Reading an antibody interface with the UPF0434 protein IP80_09120

The starting design is an antibody Fv modelled against IP80_09120, a small bacterial protein of the UPF0434 family. It sits mainly on the target's loops, with heavy-chain CDR-H2 reaching along the C-terminal tail.

Target: MSLDHRLIDLLVCPVCKGPLEMHRDAEQRPTALVCPADRLAFPLRDGIPVMLESEARPLDGPAAA

Starting design: VH: QVQLLQSGAELVRPGSSVKISCKASGYTFTDHHMHWVKQRPGQGLEWIGQINLKLDRTHYNGNFRDKATLTADKSSSTAYMHLSSLTSEDSAVYFCARDERPHLSLDYWGQGTLVTVSA VL: DIQMTQSPASLSVSVGETVTITCRASENKSYYFIWYQQKQGKSPQLLVYAVSNLADGVPSRFSGSGSGTQYSLKINSLQSEDFGSYYCQHVYGGTITFGAGTKLEIK

Structure prediction before any mutation:
């Protein structure tokens, strides 16, 4: 089952309510929905986006002290 | 009223470093990311990077990864940019700017800090 | 990396004319086209965000439009205070890229 582009357009970042980017691997397979404003990656489980703040992974490492 | 006040002009020698400050007022400092932008004389804008003050994370333009280090002091609502190994190519005006999420627009800018690298 | 092409690089026009400035992205991966105005010797100021929304206090003679890889800023009935430089901004993955700029000068 592949993600419908129209369904992705209905999803928003649960943190900032902004639009999401579909990120893909080298084979063009979806790997995450990314909030560019917050730089958070939301996982896909069995091809289904998990749009929960608790499931997001930051794209960045810690700031220098 | 939102204000970003930057430190004053710097005249420095090649091979040295400089640290520029940007003091924020009029809003909750950690509610917005802080961005830094370079503008060489008579040239366009170049994005350096941003610091996420809520998560304490940074993201850099690849061209600046070995040049710029972004930090902040939340207790003084002040962001910093450290520039290392300065050359004449680093002579520019440097701006701090606050983002407005979710659109990543830079809605308030500091007045700019002129850095001149001269032998 | 996404390349940005902003045109024209400069434009000499008279008060009252209509101006269009264009930015083109090398790839169709953008939600966040933003425009800034920079007057001589000043900091940039936000003009348009999210393609077509005017920032607070921006006159209605400014409009933004576009989709896909091409975005435009239009200034109807140019006023003397509109001269300066204009920059588009593209965002992908939280990485910001500016267009090279358009210098708008009085003819």
């Amino acid at each position: 089952m592949s993600l419908d582009h129209r369904l992705i357009d209905l999803l928003v970042c649960p943190v900032c309510k902004g639009p999401l980017e579909m990120h893909r691997d080298a084979e063009q397979r979806p790997t995450a929905l990314v909030c560019p404003a917050d730089r958070l990656a939301f996982p896909l489980r069995d091809g289904i986006p998990v749009m929960l703040e608790s499931e997001a992974r930051p794209l960045d490492g810690p700031a220098a002290a | 009223q939102v204000q970003l006040l930057q430190s004053g002009a710097e005249l420095v020698r090649p091979g040295s470093s400089v640290k520029i400050s940007c003091k924020a007022s009029g809003y909750t400092f950690t509610d917005h990311h802080m961005h830094w932008v370079k503008q060489r004389p008579g040239q366009g804008l170049e994005w350096i990077g941003q610091i996420n003050l809520k998560l304490d994370r940074t993201h850099y333009n690849g061209n600046f990864r070995d040049k710029a280090t972004l930090t902040a002091d939340k207790s003084s609502s002040t962001a910093y940019m450290h520039l290392s190994s300065l050359t004449s190519e680093d002579s520019a005006v440097y701006f701090c700017a606050r983002d407005e999420r979710p659109h990543l627009s830079l809605d308030y800018w500091g007045q700019g800090t002129l850095v001149t690298v001269s032998a | 990396d996404i390349q940005m092409t902003q045109s024209p690089a400069s434009l000499s026009v008279s008060v009252g004319e209509t101006v269009t400035i264009t930015c083109r992205a090398s790839e169709n991966k953008s939600y966040y086209f933003i425009w800034y105005q920079q007057k001589q010797g000043k900091s940039p100021q936000l003009l348009v965000y999210a393609v077509s929304n005017l920032a607070d206090g921006v006159p209605s003679r400014f409009s933004g439009s576009g989709s896909g890889t091409q975005y435009s800023l239009k200034i109807n009935s140019l006023q003397s205070e509109d001269f300066g430089s204009y920059y588009c901004q593209h965002v992908y993955g939280g990485t910001i890229t500016f267009g090279a700029g358009t210098k708008l000068e009085i003819k």

Numbering runs sequentially along each chain. In CDR-H3, heavy-chain Arg101 forms a salt bridge with target Asp38, Pro102 rests against target Cys16 and Gly18, and Leu104 meets target Ala37. Heavy-chain His59 hydrogen-bonds to target Arg39. Light-chain Tyr31 and Tyr32 lie against target Pro19, while in CDR-L3, Tyr92 leans on target Glu21 and Gly93 makes backbone hydrogen bonds to target Glu21 and Arg39.

Every structure and outcome here is computed, with the effect of each change inferred from a model rather than measured. Each mutant is built on, and compared with, the best design so far, called the incumbent.

Do heavy-chain R57I and L104D make this a weaker binder? Prediction: yes, weaker. Heavy-chain Arg57 lies along the target's tail and hydrogen-bonds to the Asp60 backbone, which an isoleucine side chain cannot do. The other replacement puts a charge where leucine meets the target's nonpolar Ala37. Either could cost something, but the mutant has no reliable pose to inspect.

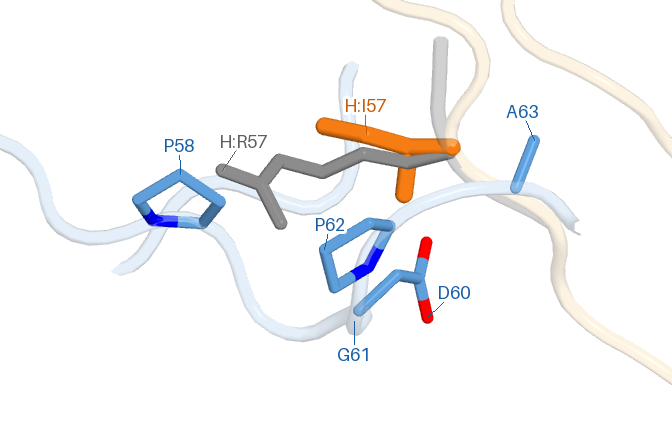
Heavy-chain R57I overlaid on the incumbent's pose near target Pro58, Asp60 and Gly61, with the old side chain gray, the new one orange and target residues blue. Only one of the repeated predictions is pictured each time, with dashes for its possible hydrogen bonds; a bond that most other predictions lack is treated as absent in the text.

Will heavy-chain L104Q with light-chain G94T engage the target more strongly? Prediction: no, far less strongly. Glutamine makes the contact with target Ala37 polar, and threonine adds a branched side chain where glycine just grazes target Pro36 and Arg39. The model cannot place this mutant with confidence, and the two effects cannot be separated.

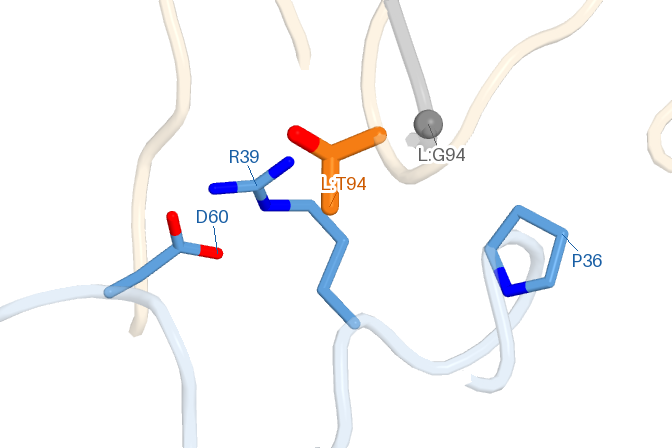
Light-chain G94T overlaid on the incumbent's pose, beside target Pro36, Arg39 and Asp60.

Which binds more strongly, the incumbent or a mutant with heavy-chain R101K and P102R plus light-chain Y32Q? Prediction: the mutant appears stronger. Heavy-chain Lys101 touches target Cys16 and Ala37 without the old salt bridge, Arg102 lies against target Lys17, and light-chain Gln32 keeps target Pro19 but releases Pro36.

The pose shifts. CDR-H2 loses its hydrogen bonds to the tail, while heavy-chain Leu104 gains target Pro19 and Pro36, and light-chain Tyr92 reaches target His23. Better seating on these surfaces may explain the gain, though no single replacement can claim it. All three are carried forward.

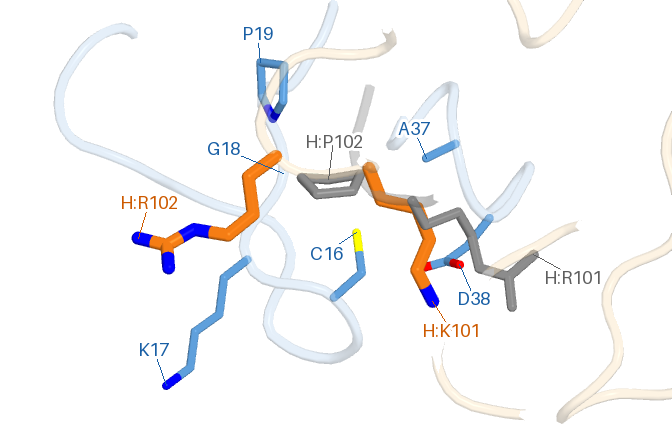
Heavy-chain R101K and P102R near target Cys16, Lys17, Ala37 and Asp38.

What is the verdict on light-chain V51A: tighter, looser or the same? Prediction: about the same. Neither side chain at this CDR-L2 position makes lasting contact with the target, so trimming it plausibly matters little. The incumbent keeps valine.

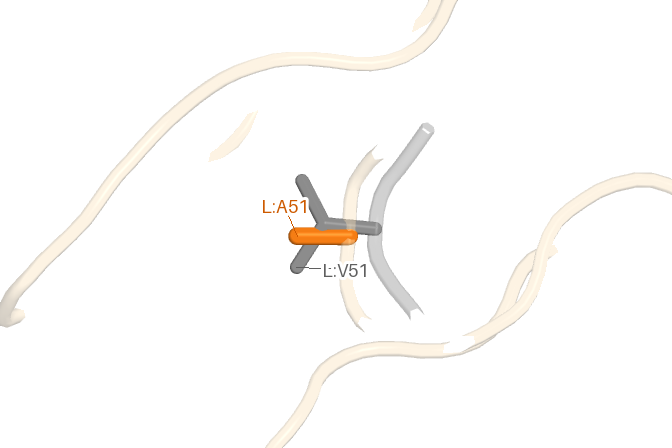
Light-chain V51A, with no target residue close enough to draw.

Do heavy-chain H59T and light-chain Y92N do anything to binding? Prediction: yes, they weaken it greatly. Two rings go at once: the histidine that hydrogen-bonds to target Arg39, and the tyrosine that covers target Glu21 and His23 and hydrogen-bonds to the latter. The shorter side chains may not reach, although no dependable pose emerges to show it.

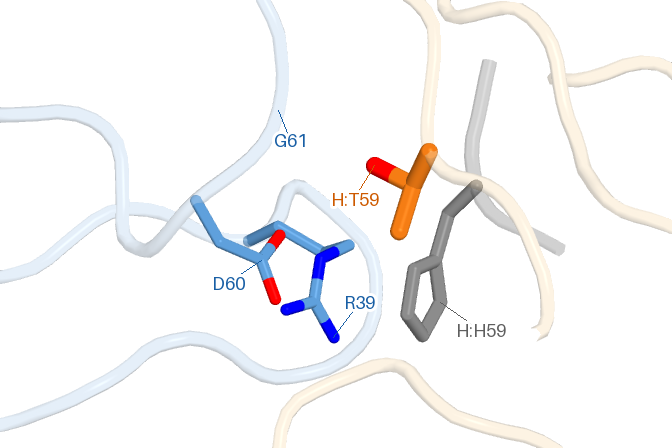
Heavy-chain H59T beside target Arg39, Asp60 and Gly61.

Consider heavy-chain D99L with light-chain I96V: do they raise, lower or preserve binding? Prediction: they raise it. The aspartate in CDR-H3 has no stable target contact, whereas leucine settles against target Ala37. Light-chain position 96 stays out of steady contact either way. Greasy cover for the alanine's methyl group is a plausible explanation, but it is not tested alone. Both replacements join the incumbent.

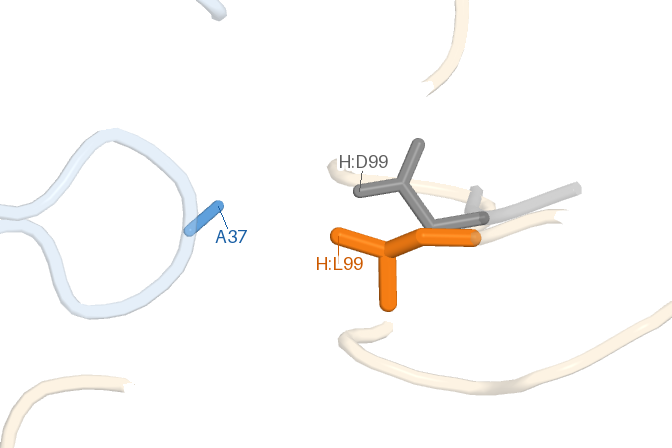
Heavy-chain D99L next to target Ala37.

Might heavy-chain R57Y, H59Q and L99F weaken the binder? Prediction: yes, greatly. On the heavy chain, Tyr57 leaves target Pro58 for Arg39 and a hydrogen bond to the Asp38 backbone, and Phe99 still meets target Ala37. Gln59 touches target Arg39 without histidine's hydrogen bond, and His33 loses its bond to target Asp38. These polar losses may outweigh the additions.

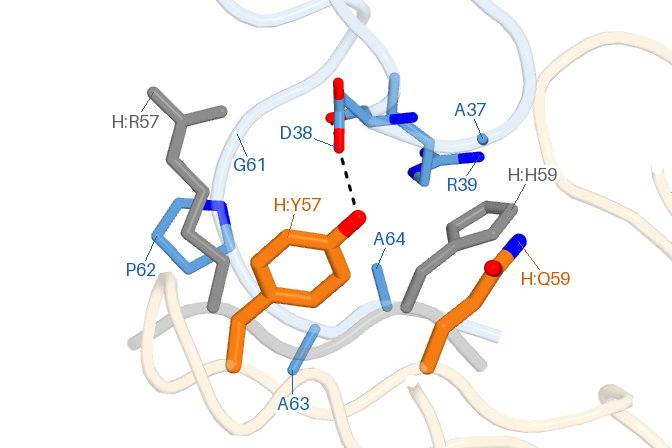
Heavy-chain R57Y and H59Q near target Ala37, Asp38 and Arg39.

Will light-chain Y31H and G94F give a stronger hold? Prediction: no, a much weaker one. Light-chain Tyr31, by now resting against target Glu21, becomes a smaller ring, while phenylalanine brings bulk to the glycine site beside target Pro36 and Arg39. Crowding is possible, but the mutant's placement is too uncertain to tell.

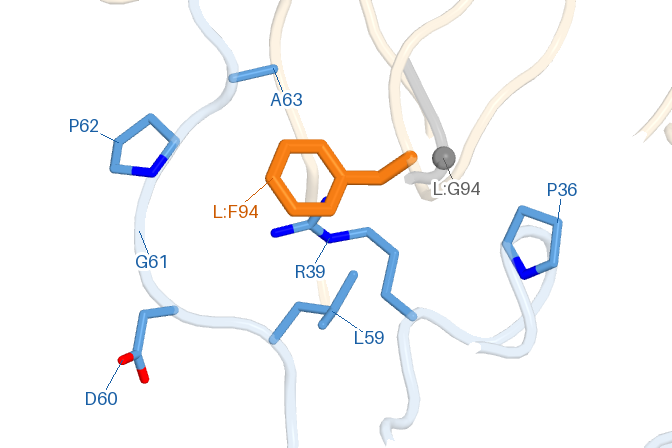
Light-chain G94F overlaid on the incumbent's pose, near target Pro36, Arg39 and Leu59.

How does heavy-chain L104F with light-chain Y31F and G94D rank against the incumbent? Prediction: the incumbent binds far more strongly. Heavy-chain Leu104 fits among target Pro19, Pro36 and Ala37, where a rigid ring may sit poorly. Light-chain position 31 loses its hydroxyl, and the CDR-L3 glycine gains a charged side chain. With no trustworthy pose, the cause stays open.

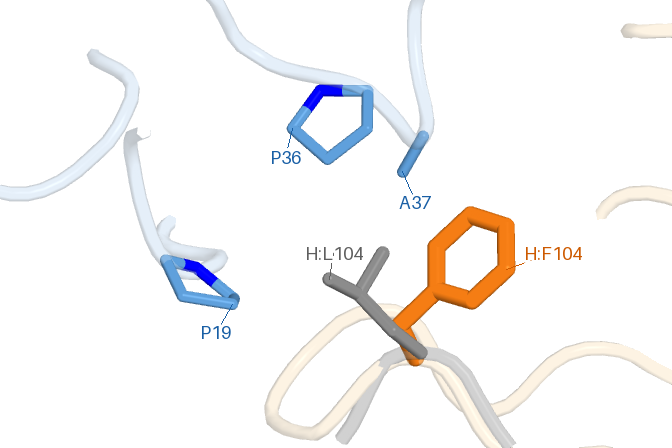
Heavy-chain L104F among target Pro19, Pro36 and Ala37.

Is binding tighter, looser or the same with light-chain Y92A? Prediction: much looser. Tyrosine spans target Glu21 and His23, whereas alanine only brushes Glu21. Light-chain Gln32 also loses target Pro19, and a new backbone hydrogen bond from light-chain Gly94 to target Pro36 does not compensate. This lone replacement suggests that the ring's broad face is an important support.

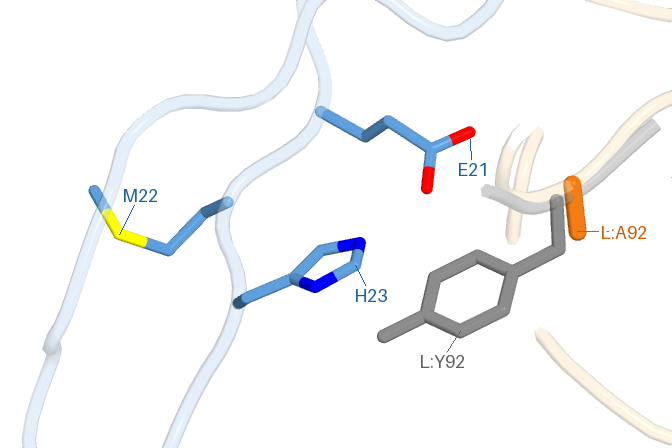
Light-chain Y92A beside target Glu21, Met22 and His23.

Does heavy-chain H33N affect binding at all? Prediction: yes, it strengthens it. In CDR-H1, asparagine keeps histidine's hydrogen bond to the target's Ala37 backbone but gives up the one to Asp38. That aspartate now forms a salt bridge with heavy-chain Lys101 and contacts heavy-chain Leu55. The smaller polar side chain may let these neighbours close in. H33N enters the incumbent.

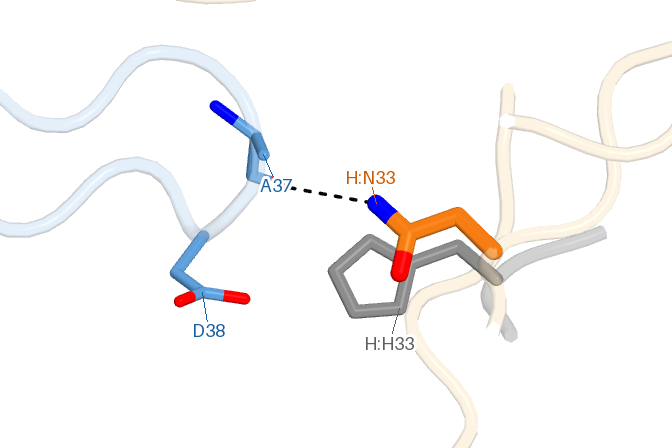
Heavy-chain H33N next to target Ala37 and Asp38.

Take light-chain S30T and G94V: do they raise, lower or preserve binding? Prediction: they lower it sharply. Light-chain position 30 has no steady contact before or after. Valine reaches target Arg39 and Leu59 and makes a backbone hydrogen bond to Arg39, but the pose shifts, light-chain Gly93 loses its own bond to Arg39, and light-chain Gln32 leaves target Pro19. The added bulk seems to unseat its neighbours.

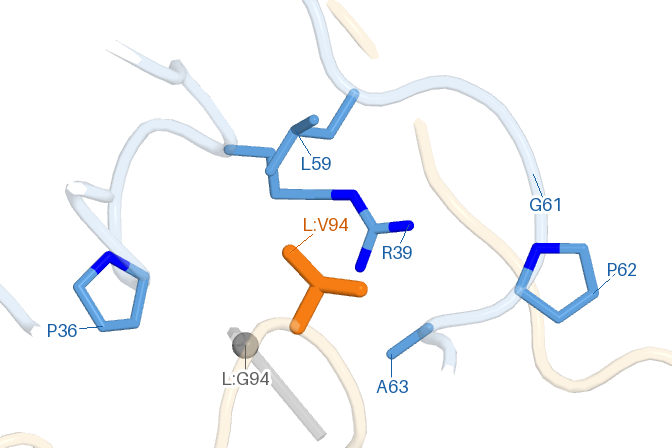
Light-chain G94V near target Pro36, Arg39 and Leu59.

Would heavy-chain K101R and light-chain G93I make a weaker binder? Prediction: yes, far weaker. Arginine lacks lysine's salt bridge to target Asp38 and only skims Cys16, Gly18 and Pro19. Isoleucine touches target His23 and Arg39 but loses the backbone bond to Glu21. The pose moves, pulling heavy-chain Leu104 off target Ala37, and new CDR-H2 contacts with target Val15 and Asp60 apparently cannot make up for it.

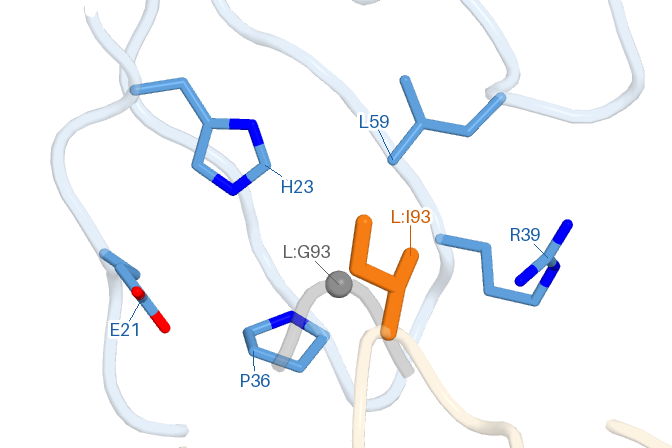
Light-chain G93I among target Glu21, His23 and Arg39.

Will heavy-chain K101R with light-chain Y92F and G93S engage more strongly? Prediction: no, less strongly. Phenylalanine preserves the ring's contacts, and serine keeps the backbone bonds while adding hydrogen bonds to target Glu21 and His23. However, arginine again lacks the salt bridge to target Asp38, and light-chain Gln32 slips off target Pro19. Those losses may account for the decline.

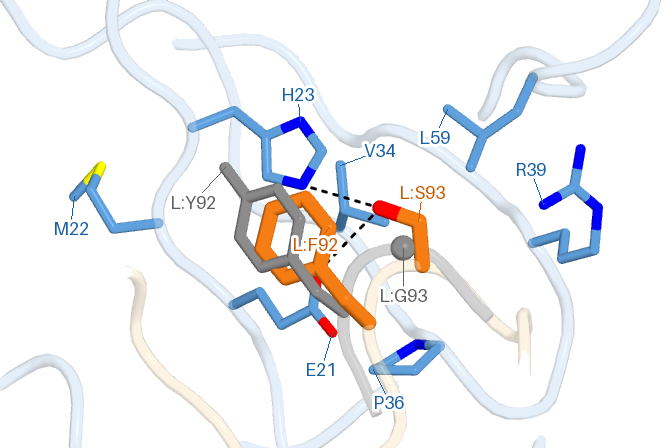
Light-chain G93S and Y92F near target Glu21, His23 and Arg39.

Set heavy-chain N33L with light-chain Y92T against the incumbent: which is stronger? Prediction: the incumbent, by a wide margin. Leucine touches target Ala37 but cannot supply asparagine's hydrogen bond, and heavy-chain Leu99 loses that alanine. Threonine leaves target His23 and hardly reaches Glu21, echoing the earlier loss of the ring.

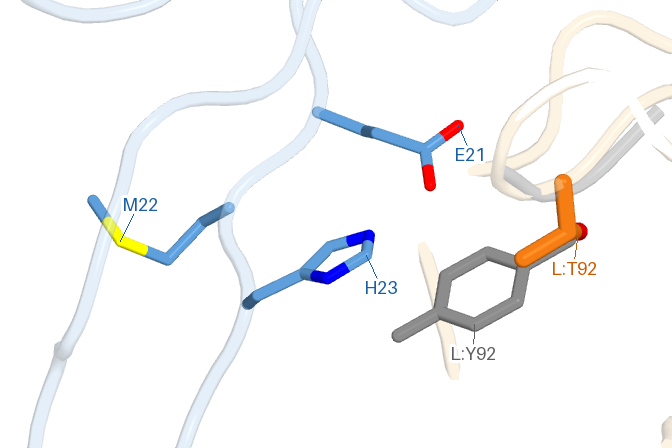
Light-chain Y92T beside target Glu21, Met22 and His23.

What is the verdict on light-chain G94A? Prediction: much looser. Alanine sits more fully against target Pro36 and Arg39 and adds a backbone hydrogen bond to Arg39, so the contacts do not explain the drop. With just one methyl group added, the inference is that CDR-L3 needs glycine's small size or backbone freedom here.

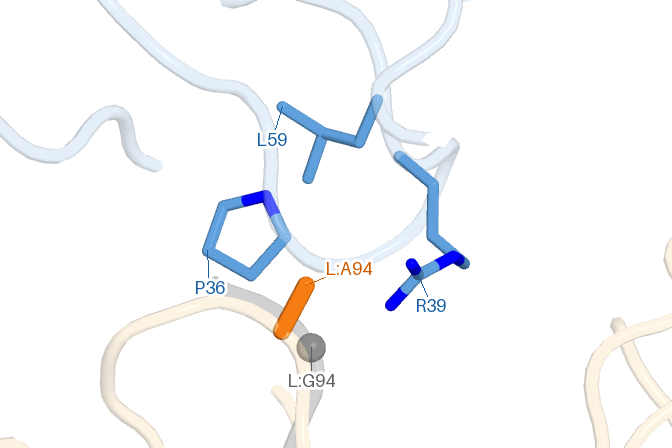
Light-chain G94A near target Pro36, Arg39 and Leu59.

Does heavy-chain L99I with light-chain Y92Q and G93N change binding? Prediction: yes, it weakens it greatly. Isoleucine loses leucine's contact with target Ala37, and glutamine retains only a faint touch on target Glu21. Asparagine keeps the backbone bonds and reaches target His23 and Leu59, while light-chain Gly94 bonds to target Pro36, but these additions seem a poor trade for the lost packing.

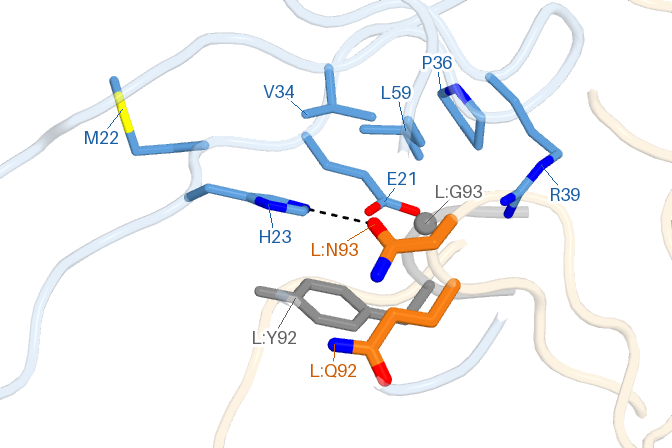
Light-chain G93N and Y92Q near target Glu21, His23 and Leu59.

Consider heavy-chain H59Y and light-chain G93H: is binding raised, lowered or preserved? Prediction: lowered. Tyrosine extends along the target's tail to the Ala63 backbone but gives up the hydrogen bond to Arg39. The new histidine keeps the backbone bonds and adds contacts with target Glu21, Val34 and Leu59, yet light-chain Tyr92 loses target His23. Again, extra contacts may come at the expense of more useful ones.

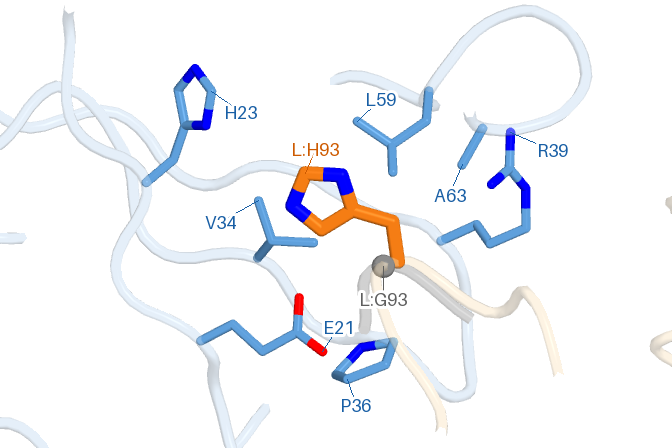
Light-chain G93H among target Glu21, Val34, Arg39 and Leu59.

The best design overall carries heavy-chain H33N, D99L, R101K and P102R with light-chain Y32Q and I96V. It is predicted to bind far better than the starting design, with a confidently modelled interface.

Final design: VH: QVQLLQSGAELVRPGSSVKISCKASGYTFTDHNMHWVKQRPGQGLEWIGQINLKLDRTHYNGNFRDKATLTADKSSSTAYMHLSSLTSEDSAVYFCARLEKRHLSLDYWGQGTLVTVSA VL: DIQMTQSPASLSVSVGETVTITCRASENKSYQFIWYQQKQGKSPQLLVYAVSNLADGVPSRFSGSGSGTQYSLKINSLQSEDFGSYYCQHVYGGTVTFGAGTKLEIK

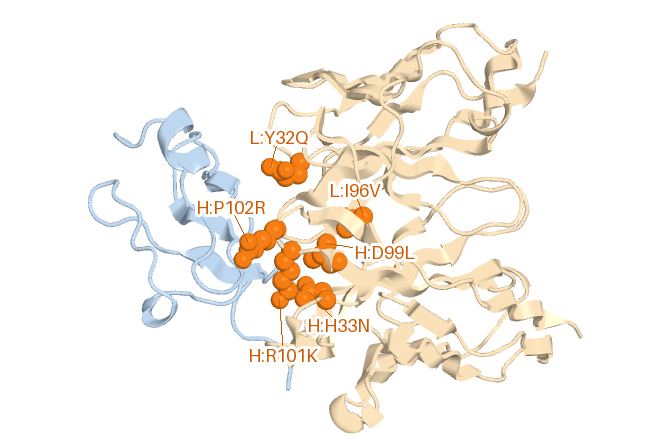
The whole final complex, with the target pale blue, the binder pale orange and side chains that differ from the start as orange spheres.

The predictions favor a binder that surrounds the target's loop from Pro36 to Arg39. On the heavy chain, that means leucines at 99 and 104 against target Ala37, with the latter also covering Pro19 and Pro36, and a small polar asparagine at 33 bonding to the Ala37 backbone. Target Asp38 is met by heavy-chain Lys101, Asn52 and Leu55, and target Arg39 by a hydrogen bond from heavy-chain His59. Heavy-chain Arg102 is retained despite the like charge of nearby target Lys17, though its own contribution is unknown.

On the light chain, the predictions favor an aromatic ring at 92 across target Glu21 and His23, then glycines at 93 and 94, with the first making backbone bonds to target Glu21 and Arg39. The clearest things to avoid are removing that ring and adding any side chain at 94, both supported by single replacements. Changing light-chain Gly93 or heavy-chain His59, Leu99, Lys101 or Leu104 also looks unfavorable, but that evidence comes only from combinations. In these models, preserving the fit around the central loop counts for more than collecting new contacts at its edges.